Fitting a nanobody to an eL8/eL30-family domain

A protein surface that mixes hydrocarbon with charge asks two things of a partner: nonpolar groups must be covered closely, and polar groups that lose their water must be compensated. The target here, a ribosomal protein eL8/eL30/eS12/Gadd45 domain-containing protein from a Nitrososphaeria archaeon, presents such a surface to a nanobody of 116 residues. Nothing has been assayed, and every structure and effect on binding comes from computation.

Target sequence: MYTWRRKALSRTEDEALLQGIESSLGVITKTGKIVFGARNVEWALRGRRVKVVLTAKNAPPAIRARICSLTSKKGIPTFKSHKSNMELGEECGRPHMISTLAILDFGGSLVGQRLK

Starting nanobody: QVQLQESGGGLVQPGGSLRLSCAASGDVRKIILEGWYRQSPGKQRELVATIVGLGGGPHVYSVKGRFTISRENAKNAWYLQMNSLKPEDTGVYYCHALDFDFRASWGQGTQVTVSS

Modelled complex:
Amino acid sequence: MYTWRRKALSRTEDEALLQGIESSLGVITKTGKIVFGARNVEWALRGRRVKVVLTAKNAPPAIRARICSLTSKKGIPTFKSHKSNMELGEECGRPHMISTLAILDFGGSLVGQRLK
Amino acid sequence: QVQLQESGGGLVQPGGSLRLSCAASGDVRKIILEGWYRQSPGKQRELVATIVGLGGGPHVYSVKGRFTISRENAKNAWYLQMNSLKPEDTGVYYCHALDFDFRASWGQGTQVTVSS
Repeated sequence: MYTWRRKALSRTEDEALLQGIESSLGVITKTGKIVFGARNVEWALRGRRVKVVLTAKNAPPAIRARICSLTSKKGIPTFKSHKSNMELGEECGRPHMISTLAILDFGGSLVGQRLK
Repeated sequence: QVQLQESGGGLVQPGGSLRLSCAASGDVRKIILEGWYRQSPGKQRELVATIVGLGGGPHVYSVKGRFTISRENAKNAWYLQMNSLKPEDTGVYYCHALDFDFRASWGQGTQVTVSS
């Protein structure tokens, strides 16, 4: 039942969603739940309900490959961010670089009744 | 579950305009992406325009510059403004929503016919 179709998204739809997520990282950090770091993301993928995973533009290929292997098995969308690990750290209000993150809860306003 | 209902289709002359409406009901707070697709005779369903909103504000994408998507939060509705219509725009137009678990909801479709 949880074998949901991420394949239902078109390429343009994926890009729109990625850009929306990237511009919302600050709000999601404050009002939702994000797990930072490849090891922490791998742990979350095994035991928590992960909604989506982002990897930095410059994330090590081996780390990205391992994350994609895990997320593919669970049907969890994984995006390669347009942002570097430094930029992702900044967007999330963190003083360090972030190569991988997982969103567990989008938090705040959702598109439905609250989007302006 | 999210239910979607389109309206506003019809017959229009080339160069004319139409405004399609999509009304959403049910679990509308779960929606993170709204869109419009169309299916022309003999072709596959294709994305026309989409809005993604995740706390940080809306990101709008339209495949055709003559078409504009917009949202009215108070009514849980979004619209497709179609200007300078051409015969090749003829088809069935579907509103579409994606929730935060990436589950799609579709309207029943509304016919748009552009013919002299």

Numbering runs sequentially along each chain and follows no antibody scheme. At the outset, the binder's CDR1 and CDR2 loops cover the target's helical residues A16, L17, I21 and L110, while CDR3 reaches its L9, P77, F106 and K51. The binder's Y37 and H96 hydrogen-bond to the target's E13. Each step makes one substitution in the incumbent, the best design so far.

As a variant of the incumbent, G55E is predicted to be a weaker binder. The CDR2 glycine only grazes the target's S24 and S109. The variant cannot be placed reliably, so the cause is uncertain, but the loop may have little room for a side chain here.

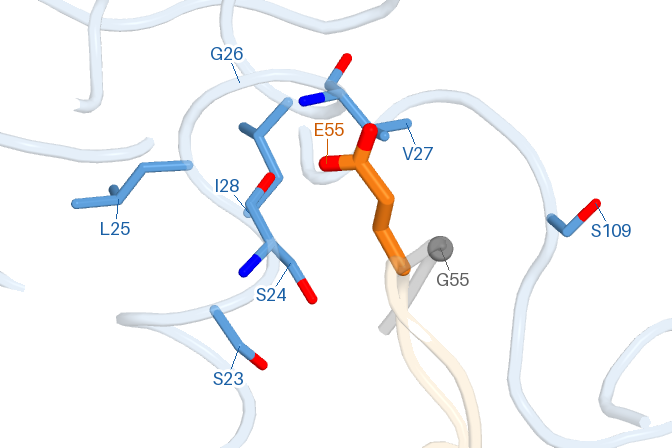
G55E overlaid on the earlier pose near target S23, S24, V27 and S109, with the old side chain gray, the new one orange and target residues blue. Only one of the repeated predictions is pictured each time, with dashes for its possible hydrogen bonds; the text goes by what most predictions agree on, which may be fewer bonds.

I32E, when placed in the incumbent, shifts predicted binding sharply for the worse. This CDR1 isoleucine rests against the target's L17 and L110. No dependable pose emerges with glutamate, whose charge would presumably be costly to bury between leucines.

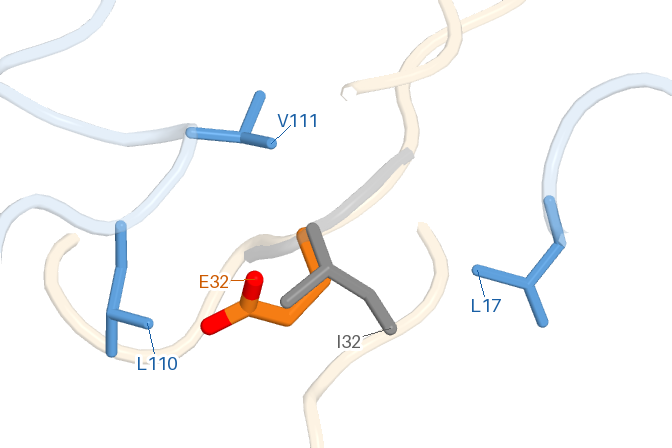
I32E overlaid on the earlier pose, with target L17, L110 and V111.

Carrying I51L, the binder forms a modelled interaction weaker than that of the incumbent. I51, in CDR2, has no lasting contact with the target, and the variant's placement is uncertain. The contacts offer no explanation, although moving a side-chain branch could disturb the nanobody's own packing.

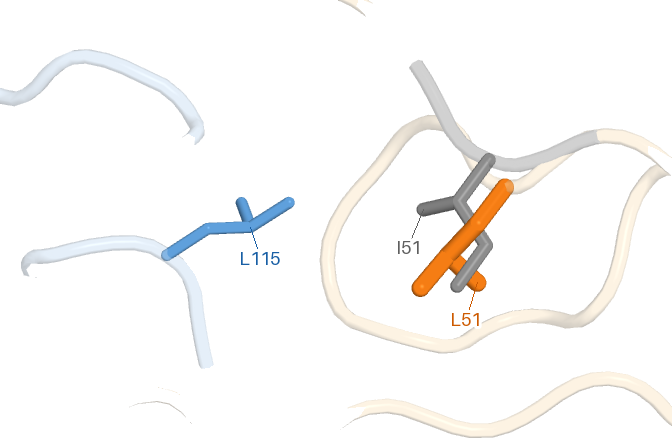
I51L overlaid on the earlier pose, with target L115.

Owing to G55W, the complex is expected to weaken. A large indole replaces the glycine beside the target's S24 and S109, and again no pose is trustworthy. Since an acid and an aromatic both lose ground, the position may depend on glycine's small size or backbone freedom.

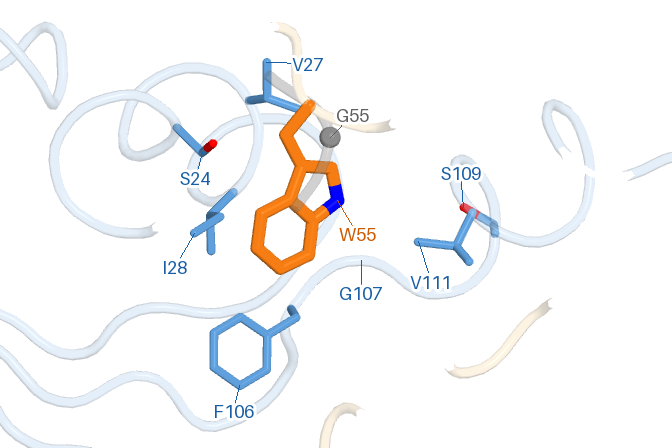
G55W with target S24, V27, I28, F106 and S109.

I32V makes a far weaker binder in the prediction, with no well-defined pose. Valine keeps the nonpolar, branched character of isoleucine and is just one carbon smaller. Together with the glutamate result, this suggests that covering the target's L17 and L110 takes both hydrocarbon and sufficient reach.

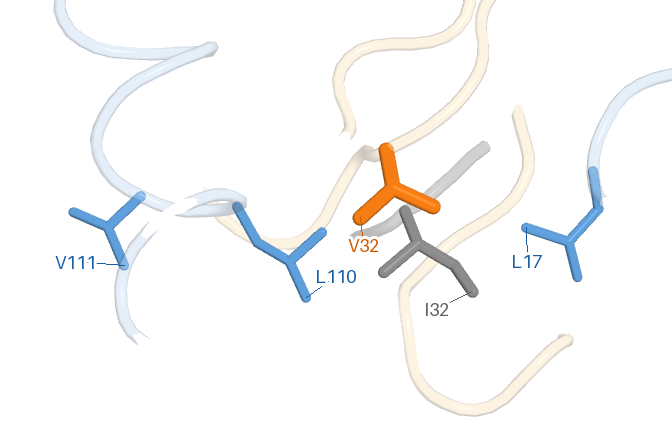
I32V with target L17, L110 and V111.

Placed in the incumbent, L33Q moves computed binding a long way in the unfavorable direction. The CDR1 leucine lies against the target's E13. Glutamine could in principle hydrogen-bond to that acid, yet no credible arrangement appears, so the leucine's nonpolar bulk probably matters more than a polar match.

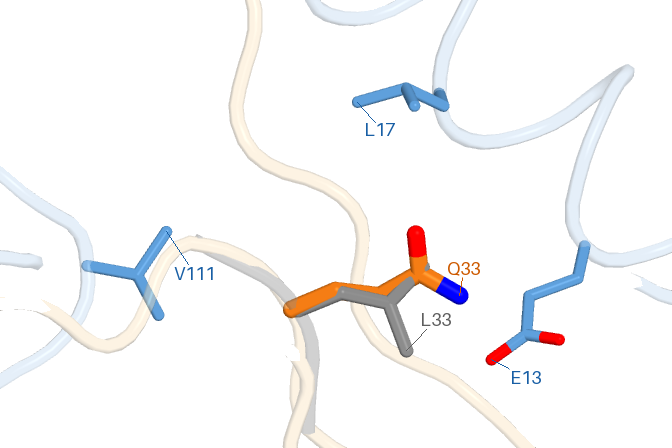
L33Q overlaid on the earlier pose, with target E13, L17 and V111.

With F102L, the predicted interaction falls below the incumbent's. The phenylalanine of CDR3 presses against the target's V52 and P77. The leucine variant's contacts cannot be assigned with confidence, but its smaller side chain may fill this space less well than a flat ring.

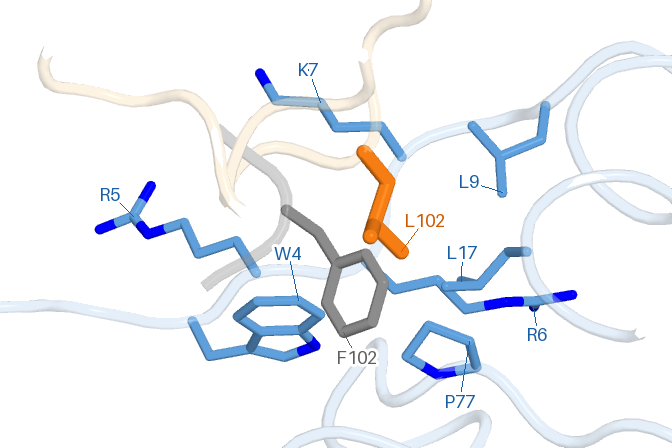
F102L with target W4, L9, L17 and P77.

R29I weakens the modelled complex and leaves its geometry in doubt. The CDR1 arginine only brushes the target's L110 and Q113, contacts too light to explain the loss. A nonpolar neighbor is evidently no guarantee that a nonpolar replacement will help.

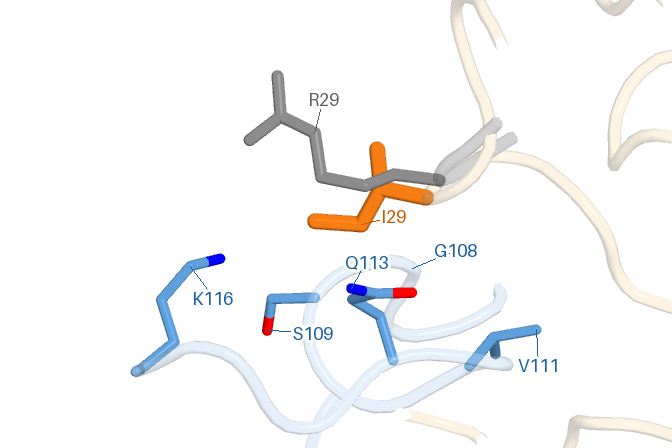
R29I with target S109, V111, Q113 and K116.

As a variant of the incumbent, L54D is a much weaker binder by computation. The CDR2 leucine nestles against the target's G20, I21 and F106, which offer no countercharge. No reliable pose is found for aspartate, which probably gives up nonpolar contact and also pays to shed its water.

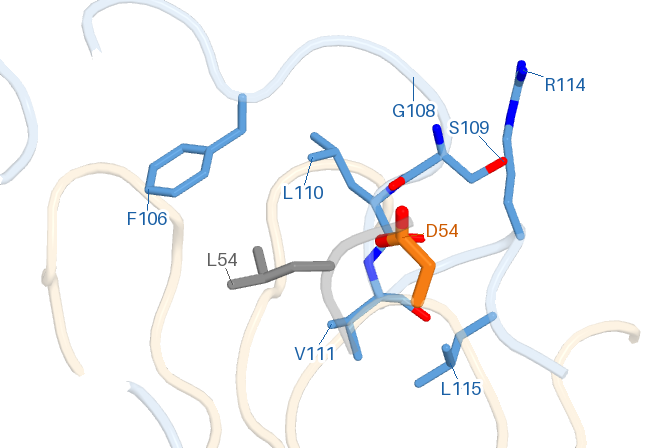
L54D overlaid on the earlier pose, with target F106, S109, L110 and V111.

A104R, when placed in the incumbent, favorably shifts predicted binding. The CDR3 alanine makes no persistent contact, whereas arginine hydrogen-bonds to the backbone of the target's K7 and A8 and lies along L9. Its long stem and hydrogen-donating tip seem well suited to a loop with accessible carbonyls. Elsewhere, the binder's F102 gains contact with the target's W4, and its N73 leaves the target's Q113. A104R is carried forward.

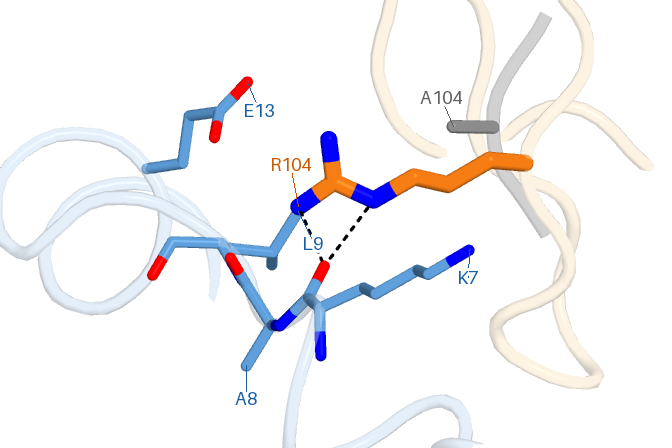
A104R with target K7, A8, L9 and E13.

Carrying F100D, the binder forms an interaction computed to be stronger than the incumbent's. The CDR3 phenylalanine touches the target's K51, F106 and L110. Aspartate keeps these contacts and adds a salt bridge to K51, although the binder's L54 loses its packing against the target's S109. The ion pair is the likely source of the gain: unlike positions 32 and 54, this one offers an acid a partner. F100D joins A104R in the incumbent.

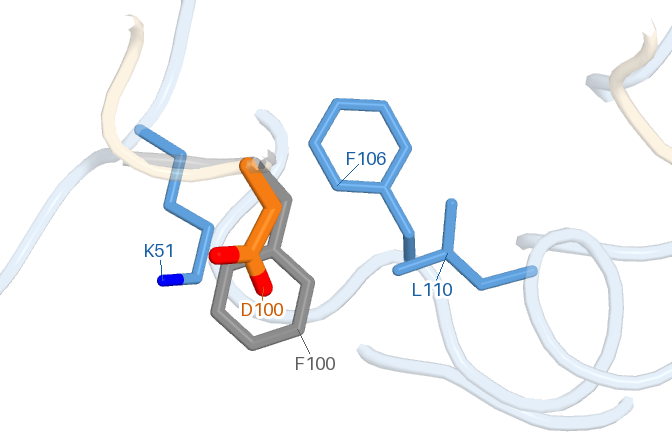
F100D with target K51, F106 and L110.

Owing to G53N, the modelled complex strengthens. By now the CDR2 glycine only skims the target's S109 and Q113, and asparagine makes no stable contact of its own. Around it, the binder's L54 gains a backbone hydrogen bond to S109, its I32 reaches F106, and its F102 reaches L9. Meanwhile L54 loses the target's G20, and G55 its backbone bond to the target's S24. The benefit appears indirect, perhaps through a change in loop shape. G53N is retained, giving an incumbent with three substitutions.

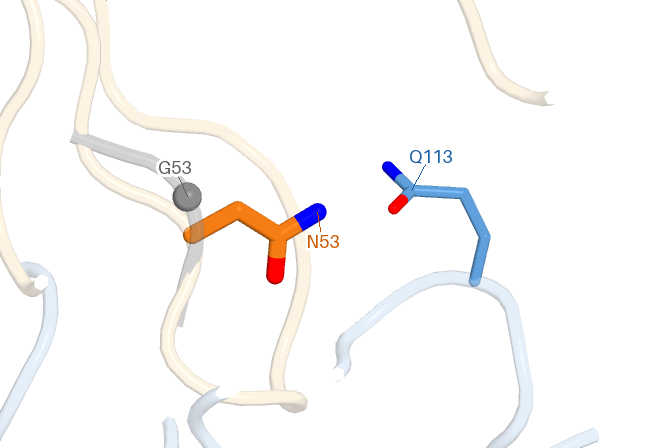
G53N with target Q113.

G57T is predicted to bind about as well as the incumbent. In place of the CDR2 glycine's glancing contact with the target's S23, threonine forms a hydrogen bond to it through the backbone. However, the binder's H59 loses its bonds to S23 and to the backbone of the target's Q19. With other contacts also reshuffled, gains and losses seem to cancel, and the incumbent stands.

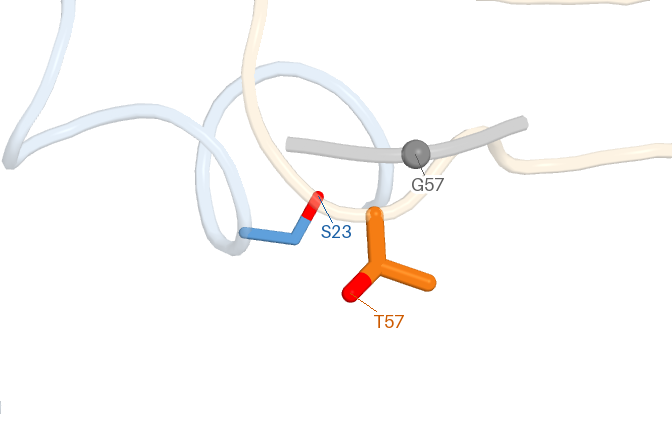
G57T with target S23.

T50R, introduced into the incumbent, shifts computed binding unfavorably. The CDR2 threonine sits at the edge of contact with the target's E13 and A16. Arginine leans on A16 but forms no salt bridge with E13. Some packing is gained elsewhere, while the binder's I32, Y37 and L47 lose packing against the target's F106, E13 and T12, respectively. The bulky side chain may unsettle its neighbors, and it is not kept.

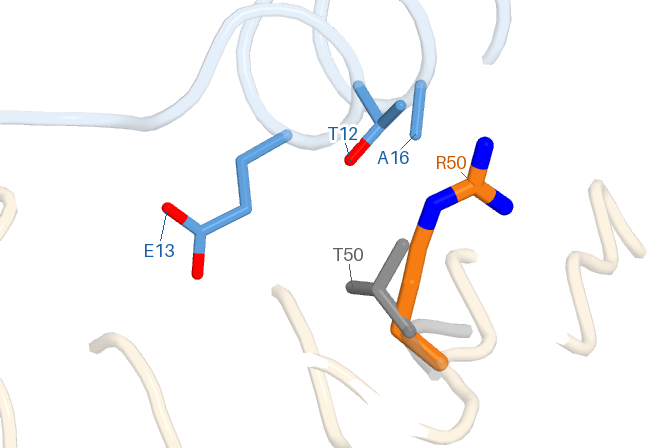
T50R with target T12, E13 and A16.

With G57D, the predicted interaction roughly matches that of the incumbent, which remains in place. Like threonine, aspartate makes a backbone hydrogen bond to the target's S23, and the binder's H59 again loses its bond to the backbone of Q19. Similar results from different side chains suggest a tolerant position where the side chain contributes little.

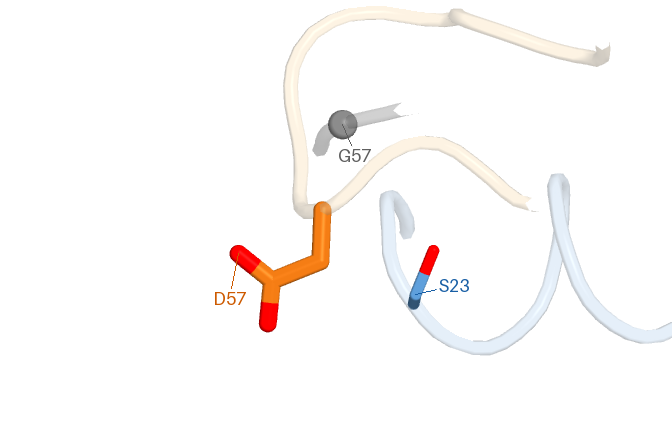
G57D with target S23.

After L54M, the complex is expected to hold much as before. Methionine preserves leucine's contacts with the target's I21 and F106 and the backbone bond to S109, and extends to L17 and G20. Among other shifts, the binder's I32 loses L17 and F106, so nonpolar contact seems mainly to be redistributed. Set beside aspartate, this points to a need for a sizeable nonpolar side chain, with some latitude in shape. Leucine stays.

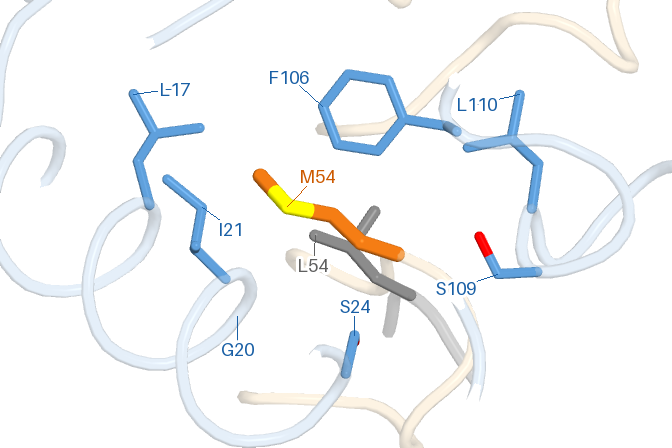
L54M with target L17, G20, I21, F106 and S109.

As a variant of the incumbent, D100R is a weaker binder in the model. Aspartate pairs with the target's K51 and touches F106; arginine pairs instead with the target's D105, and the pose shifts. The binder's F102 picks up F106, but its I32 loses L17 and L110. The new salt bridge apparently comes at the expense of central packing, and D100 is kept.

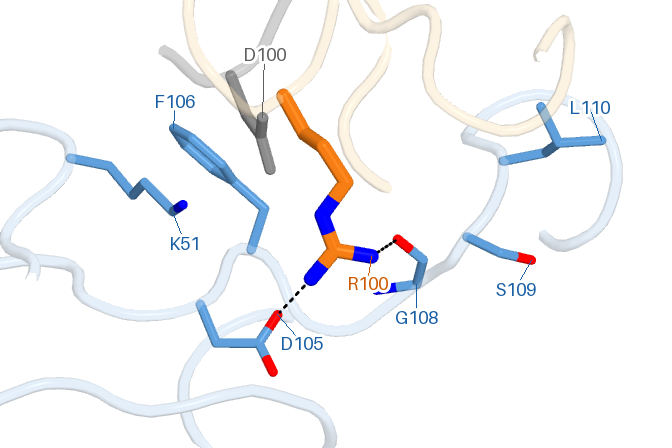
D100R with target K51, D105, F106 and L110.

L33P, when placed in the incumbent, greatly worsens predicted binding, and no convincing pose remains. Proline removes the leucine that lies against the target's E13, and it also restricts the backbone and lacks an amide hydrogen. Since glutamine fares similarly, loss of leucine's packing is a plausible common cause.

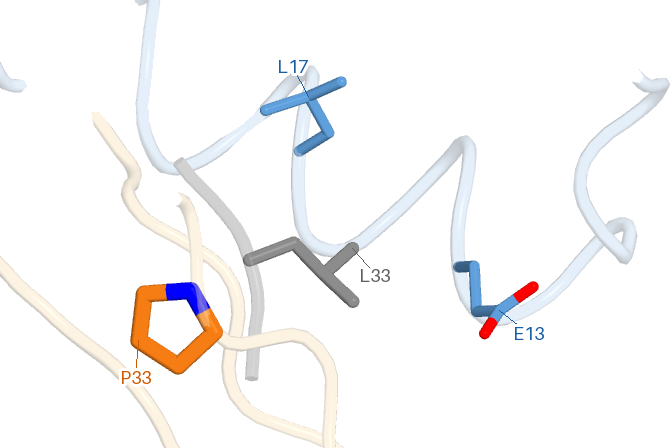
L33P overlaid on the earlier pose, with target E13 and L17.

The best design overall carries G53N, F100D and A104R. It is predicted to bind far better than the starting nanobody, and its interface is modelled with confidence.

Final nanobody: QVQLQESGGGLVQPGGSLRLSCAASGDVRKIILEGWYRQSPGKQRELVATIVNLGGGPHVYSVKGRFTISRENAKNAWYLQMNSLKPEDTGVYYCHALDDDFRRSWGQGTQVTVSS

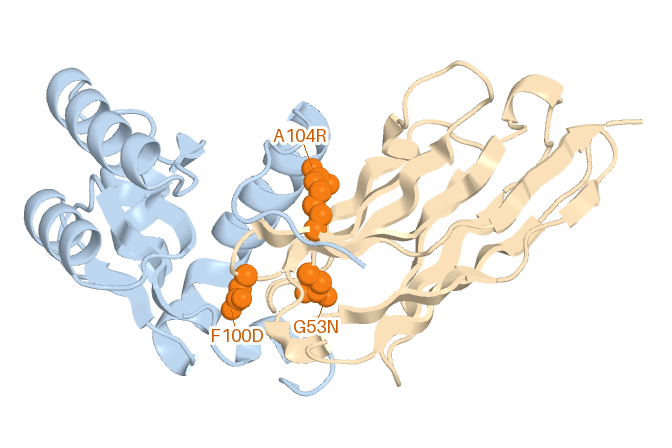
The whole final complex, with the target pale blue, the binder pale orange and the side chains that differ from the start as orange spheres.

For this target, the predictions favor a closely fitted nonpolar center. The binder's I32 covers the target's L17, F106 and L110, and tolerates neither valine nor glutamate. Position 54 takes leucine or methionine against the target's I21 and F106. Leucine is preferred at 33, beside the target's E13, and phenylalanine at 102, against its L9, L17 and P77. The binder's V52, L47, Y37 and H59 also engage the helix that bears E13, though no substitution tests them.

Around this center, the predictions favor charges with well-placed partners. The binder's D100 pairs with the target's K51, and its D101 with R49 and K51. Its R104 bonds to the backbone of the target's A8 and, in the final model, pairs with E13. In CDR2, asparagine is favored at 53 and glycine at 55, while 57 accepts glycine, threonine or aspartate. The changes to avoid are unpaired acids or smaller side chains in the nonpolar center, glutamine or proline at 33, and arginine at 50 or 100. R29 and I51 also fare better than their tested replacements, although they make little or no contact with the target.